Engineer: The target is a bacterial ParE-like toxin domain-containing protein: MKSHATGRFWSRYRALPPPVQAQALKQYRLWLRDPTHPSLHFKPVGCLWSVRVTRSVRALGVRDGETMVWFWIGSHDEYERIIKE

The starting design is an 83-residue minibinder: QRLLTSTEFIASLLTINRRLTQALAQGLGTEEELVRQAVEKAKQAAARLTPDKQRQIEELLRRVRTAEDFEDFVEAGWEVVVQ

Where do they meet?

Analyst: Binder helix 1 lies against target strands carrying Leu48, Val62, Asp64, Val69 and Phe71. Binder helix 4 reaches target helices carrying Arg8, Arg12 and Ile82. All structures and binding effects here are computed estimates that experiments would have to confirm.

Engineer: For the first trial, how does R18F compare with the start?

Analyst: It probably outperforms it by a wide margin. In helix 1, Arg18 forms a salt bridge with target Asp64 and lies against Thr67 and Val69. Phe18 gives up the bridge but touches all three and adds target His4, suggesting that this strand surface suits a broad ring. This variant becomes the template, the best design so far, on which trials build.

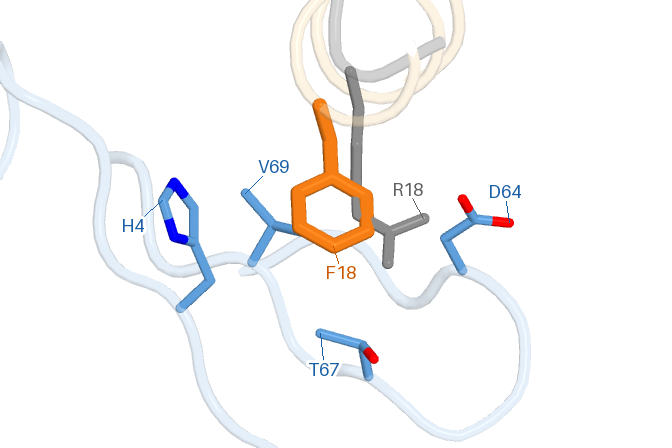
R18F is shown with the old side chain gray, the new one orange, and target His4, Asp64, Thr67 and Val69 blue. Dashes in these pictures mark polar contacts in a single prediction; the text counts only contacts that most of the models share.

Engineer: Is D72N predicted to strengthen or weaken binding?

Analyst: To weaken it, so Asp72 stays. Its salt bridge from helix 4 to target Arg8 becomes a hydrogen bond. The side chains are similar in size, so the lost charge is the likely cost.

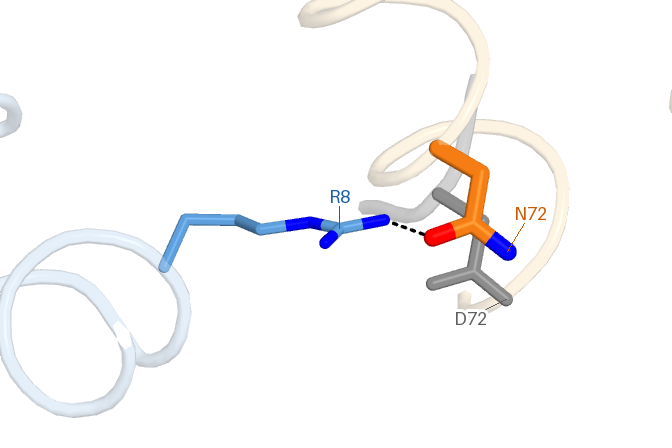
D72N is shown beside target Arg8.

Engineer: What happens to affinity with E8V+A11F?

Analyst: Predicted affinity falls. In helix 1, Val8 touches target Cys47 as Glu8 does, while Phe11 presses against target Cys47 and Val62, which Ala11 only grazes. The added contact doesn't explain the decline, and neither substitution can be singled out.

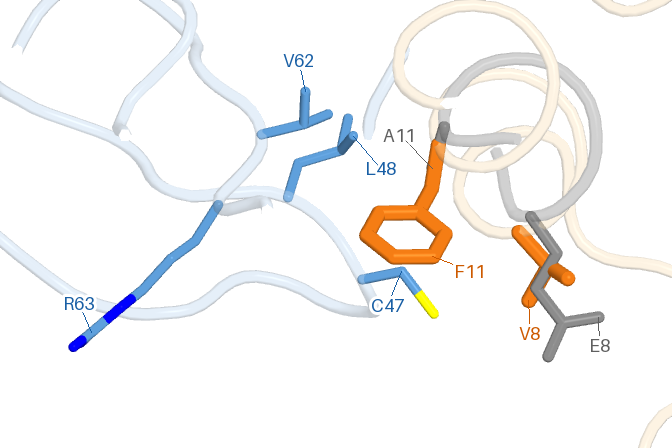
E8V+A11F is shown with target Cys47, Leu48, Val62 and Arg63.

Engineer: Is E75D better, worse or the same as the template?

Analyst: About the same in the predictions, so Glu75 stays. Both helix 4 side chains rest against target Arg8, and the salt bridge moves from target Arg12 to Arg8. A shorter acid apparently still finds a partner.

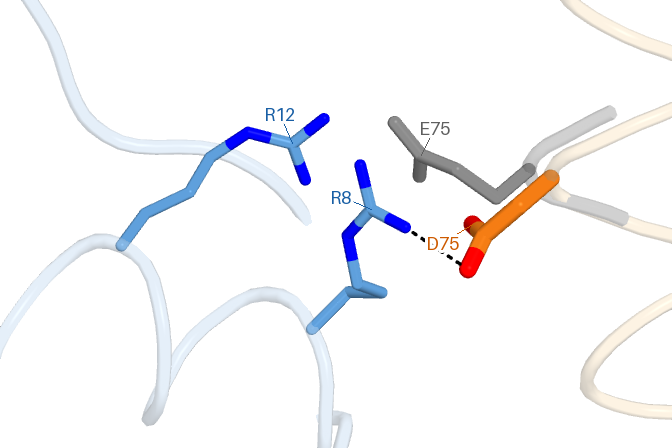
E75D is shown with target Arg8 and Arg12.

Engineer: How does E8D+E75Q compare in affinity?

Analyst: It is predicted to fall far short of the template. Binder Asp8 keeps its charge and the contact with target Cys47. Gln75 still touches target Arg8 but loses the bridge to Arg12. Neutralising position 75 is a plausible cause, though this trial doesn't isolate it.

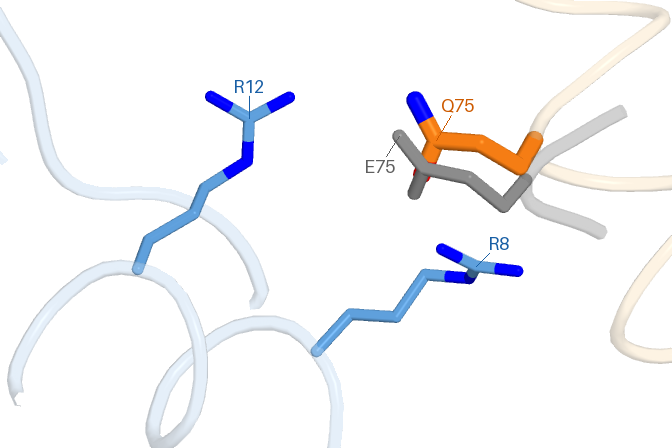
E75Q is shown with target Arg8 and Arg12.

Engineer: Would you expect V81K to destabilise the complex?

Analyst: Yes, it is likely destabilised. Neither valine nor lysine at this helix 4 position keeps in touch with the target, so the contacts offer no explanation.

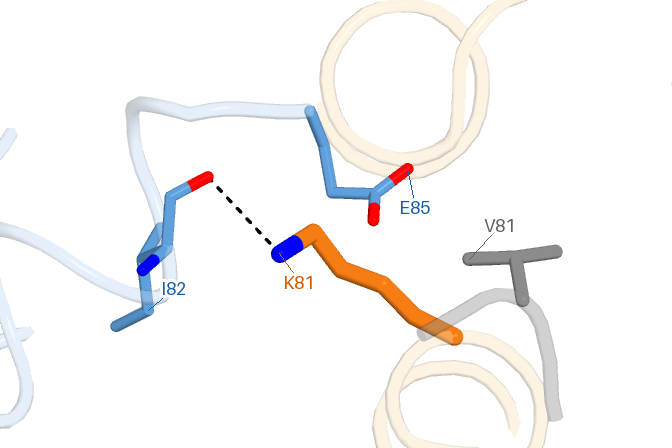
V81K is shown with target Ile82 and Glu85.

Engineer: How does S6K fare against the template?

Analyst: It probably outperforms it. Ser6, in helix 1, hydrogen-bonds to target Glu85. Lys6 holds Glu85 through its own backbone and also bonds to the backbone of target Arg81, Ile82 and Lys84. A target helix ends there, and its exposed carbonyls plausibly welcome a long, positive side chain. S6K joins R18F in the template.

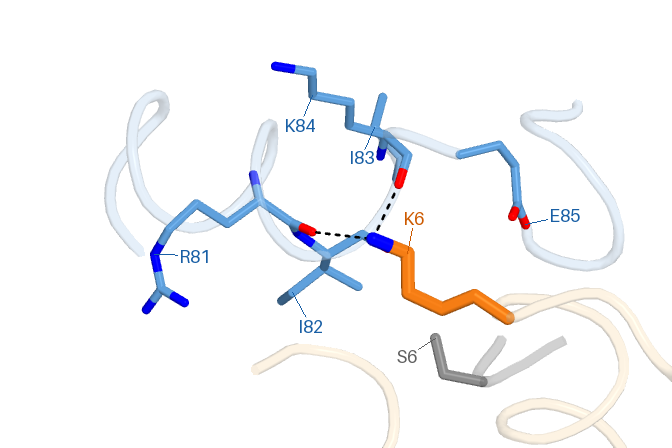
S6K is shown with target Arg81 through Glu85.

Engineer: Should F18S strengthen or weaken binding?

Analyst: It is predicted to weaken it. Phe18 covers target His4, Asp64, Thr67 and Val69, whereas serine only brushes His4 and Val69. That again suggests the patch rewards broad packing.

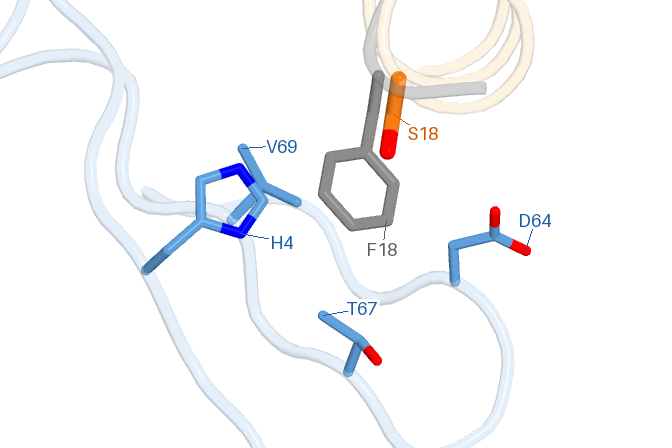
F18S is shown with target His4, Asp64, Thr67 and Val69.

Engineer: What does I10K do to affinity?

Analyst: Predicted affinity falls sharply. Ile10, in helix 1, sits against target Leu48 and Phe71. Lys10 keeps only Phe71, and binder Lys6 loses its bonds to the backbone of target Arg81, Ile82 and Lys84. A charge on this hydrophobic patch is probably costly and may unsettle its neighbours.

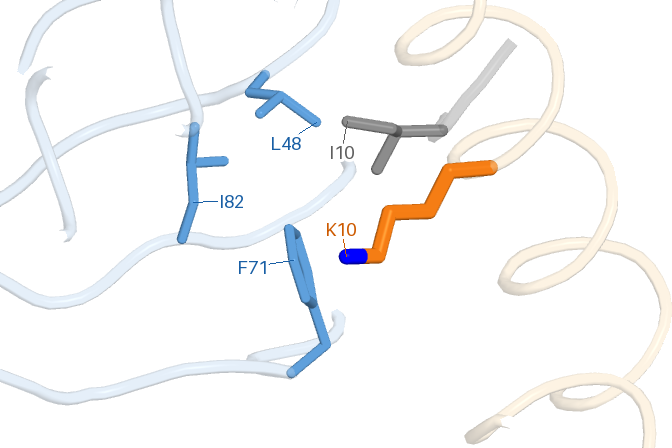
I10K is shown with target Leu48, Phe71 and Ile82.

Engineer: Is E75D+V82L better, worse or the same?

Analyst: Worse, by prediction. In this template Glu75 bridges to both target Arg8 and Arg12, while Asp75 reaches only Arg8. Leu82, also in helix 4, touches target Arg81 and Ile82 as valine does, and binder Thr7 stops packing against target Cys47. The lost bridge may matter, but the substitutions aren't separated here.

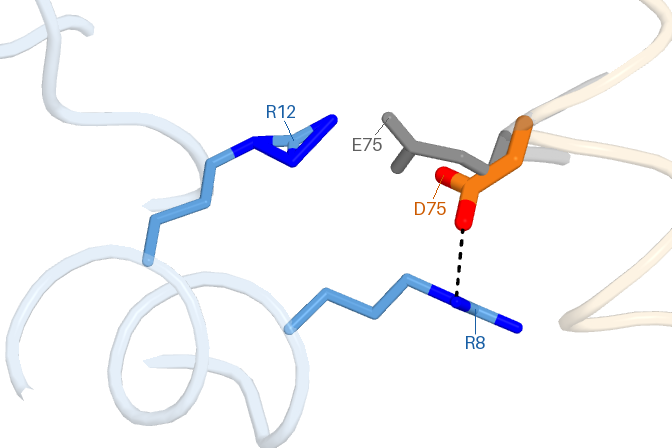
E75D is shown near target Arg8 and Arg12.

Engineer: How does K6A+W78F compare with the template?

Analyst: Its expected affinity is far lower. Ala6 merely touches target Glu85, without lysine's hydrogen bonds. In helix 4, Phe78 retains tryptophan's contacts with target Trp72 and Ile82 but loses Arg12 and Phe71. Binder Thr7 and Ile10 also shed contacts. Either substitution, or both, could be responsible.

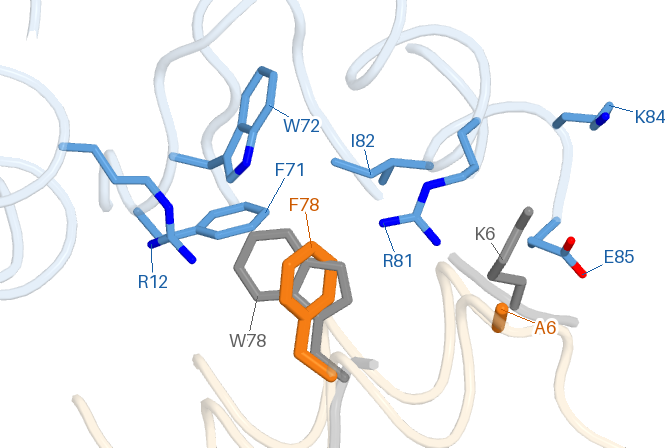
K6A+W78F is shown with target Arg12, Phe71, Trp72, Arg81, Ile82, Lys84 and Glu85.

Engineer: Would E75K destabilise the complex?

Analyst: Yes, it is predicted to do so severely. Lys75 still lies against target Arg8, but the bridges to Arg8 and Arg12 disappear. Together with the aspartate and glutamine trials, this suggests that these arginines favor a negative partner.

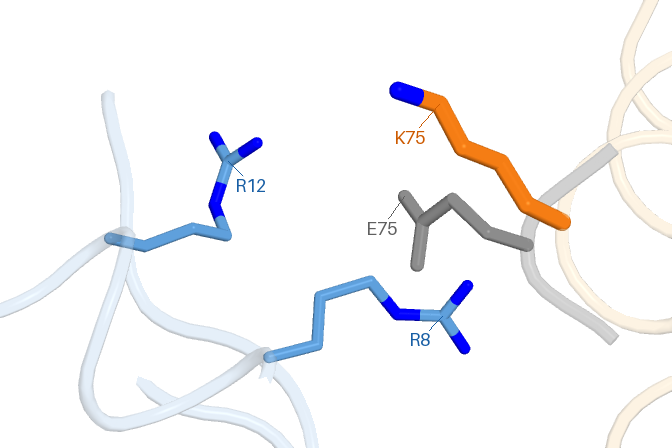
E75K is shown with target Arg8 and Arg12.

Engineer: How do you evaluate L14V+W78R?

Analyst: It probably outperforms the template. In helix 1, Val14 keeps leucine's contacts with target Val62 and Phe71 and adds Val69, while binder Ala11 settles against target Val62. Arg78 gives up tryptophan's packing against target Arg12, Phe71, Trp72 and Ile82, and puts a like charge near Arg12.

Those changes at position 78 don't explain a gain. Helix 1 may seat more snugly, but neither substitution can take the credit alone. Both enter the template.

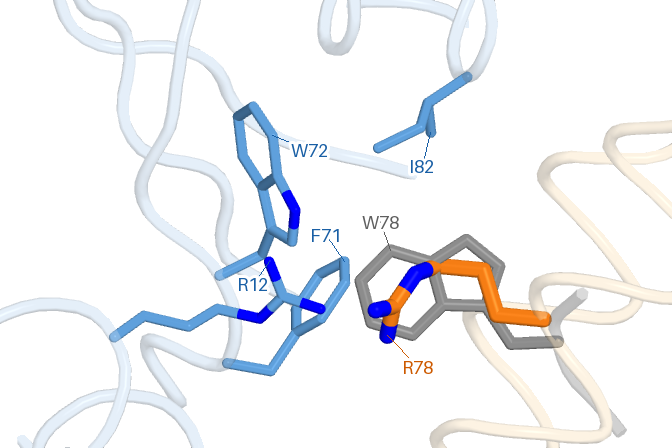
W78R is shown with target Arg12, Phe71, Trp72 and Ile82.

Engineer: Does V82L alone strengthen or weaken binding?

Analyst: Neither; predicted binding stays about the same, and Val82 remains. Both side chains meet target Arg81 and Ile82. Binder Glu79 gains a bridge to target Arg81, while binder Lys6 and Ile10 lose contacts. E75D and V82L are thus each tolerated alone, so their joint decline may reflect the pairing or the different templates.

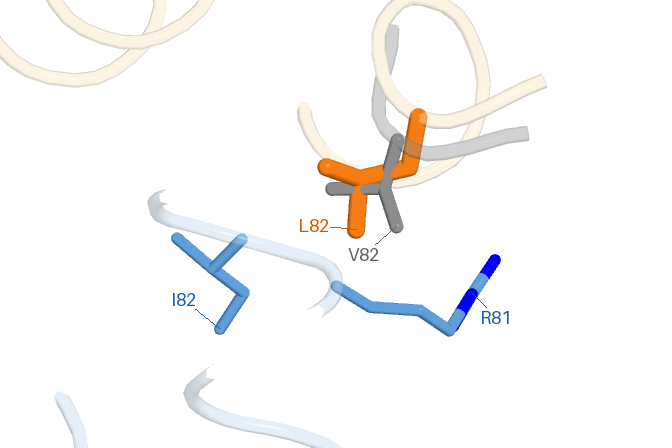
V82L is shown with target Arg81 and Ile82.

Engineer: What happens to affinity with A11W+E71Y?

Analyst: Computed affinity falls. Trp11 adds target Cys47 to alanine's contact with Val62. In helix 4, Tyr71 packs against target Gly7 and Arg8 and bonds to their backbone, where Glu71 hardly reaches. However, binder Val14 loses target Val69. Both trials with a ring at position 11 fare worse, hinting at crowding, but each includes another substitution.

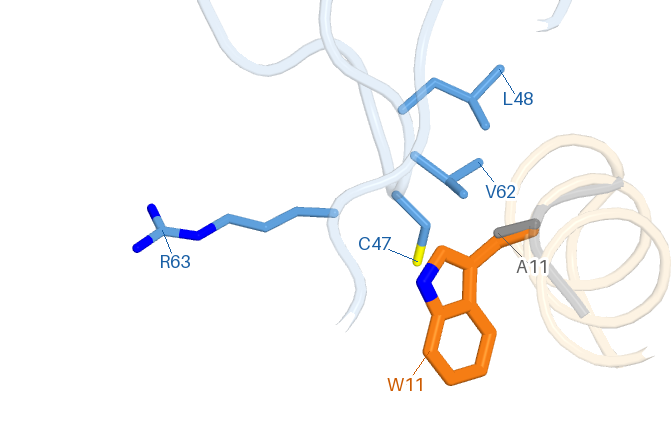
A11W is shown with target Cys47, Leu48, Val62 and Arg63.

Engineer: Is T7M better, worse or the same?

Analyst: The predictions put it about level, so Thr7 stays. In helix 1, threonine bonds to the backbone of target Cys47 and touches Cys47 and Leu48. Methionine instead lies against target Val45, Leu48 and Ile83, perhaps making up in hydrophobic contact for the lost bond.

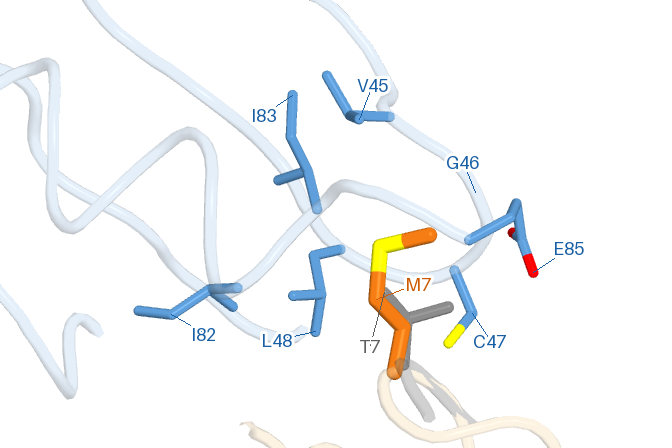
T7M is shown with target Val45 through Leu48, Ile82, Ile83 and Glu85.

Engineer: How does K6R compare in affinity?

Analyst: It is predicted to match the template closely, and Lys6 is kept. Arg6 retains the bonds to the backbone of target Arg81 and Lys84, and still touches Ile82 without bonding to it. Either long, positive side chain seems to serve.

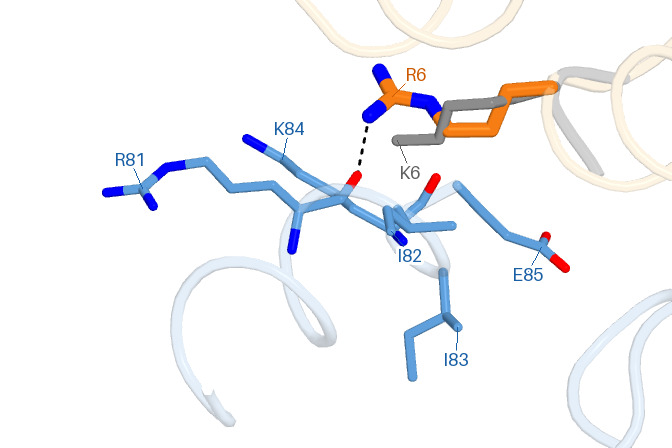
K6R is shown with target Arg81 through Glu85.

Engineer: Would you expect T7W+E71H to destabilise the complex?

Analyst: No, predicted stability stays about the same, so the template stands. Trp7 trades threonine's bond to the target's Cys47 backbone for one to the Ile83 backbone, and spreads over target Val45, Gly46, Leu48, Ile83 and Glu85. His71, like glutamate, only skims target Arg8. Binder Lys6 and Ile10 lose some packing, which may offset the gains.

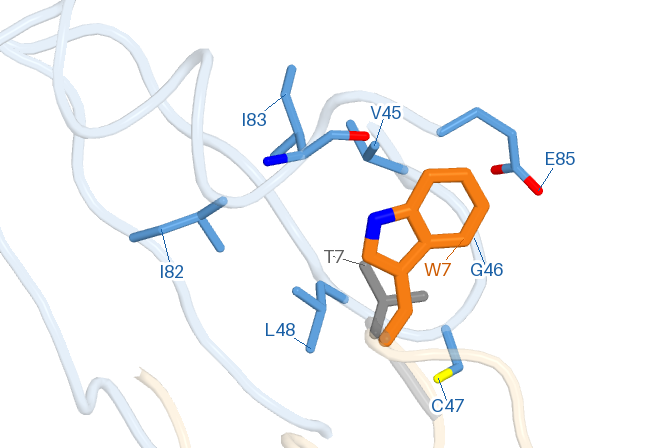
T7W is shown with target Val45 through Leu48, Ile82, Ile83 and Glu85.

Engineer: Which design ranks best overall?

Analyst: S6K+L14V+R18F+W78R, which has a confidently modelled interface and is predicted to bind far better than the start: QRLLTKTEFIASLVTINFRLTQALAQGLGTEEELVRQAVEKAKQAAARLTPDKQRQIEELLRRVRTAEDFEDFVEAGREVVVQ

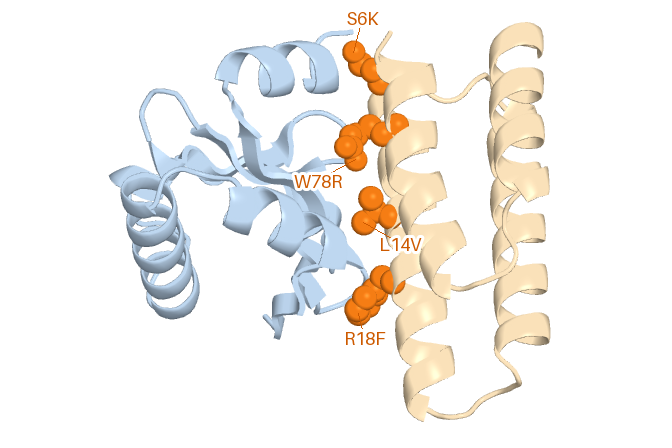
The final complex is shown with the target pale blue, the binder pale orange, and side chains that differ from the start as orange spheres.

Engineer: What does this target want from a binder?

Analyst: On helix 1, the predictions favor lysine or arginine at position 6 for the backbone around target Arg81 to Lys84, hydrophobic Ile10 against target Leu48 and Phe71, and aromatic Phe18 over target His4 and Val69. On helix 4, they favor acids at positions 72 and 75, facing target Arg8 and Arg12. Binder Val14 and Arg78 are supported only as a pair, and positions 7 and 82 can accept larger side chains without a clear gain.

They argue against lysine at binder positions 10, 75 or 81, serine or arginine at 18, and neutralising the acids at 72 or, less certainly, 75. Rings at position 11 also deserve caution, since extra contact alone doesn't reliably improve predicted binding.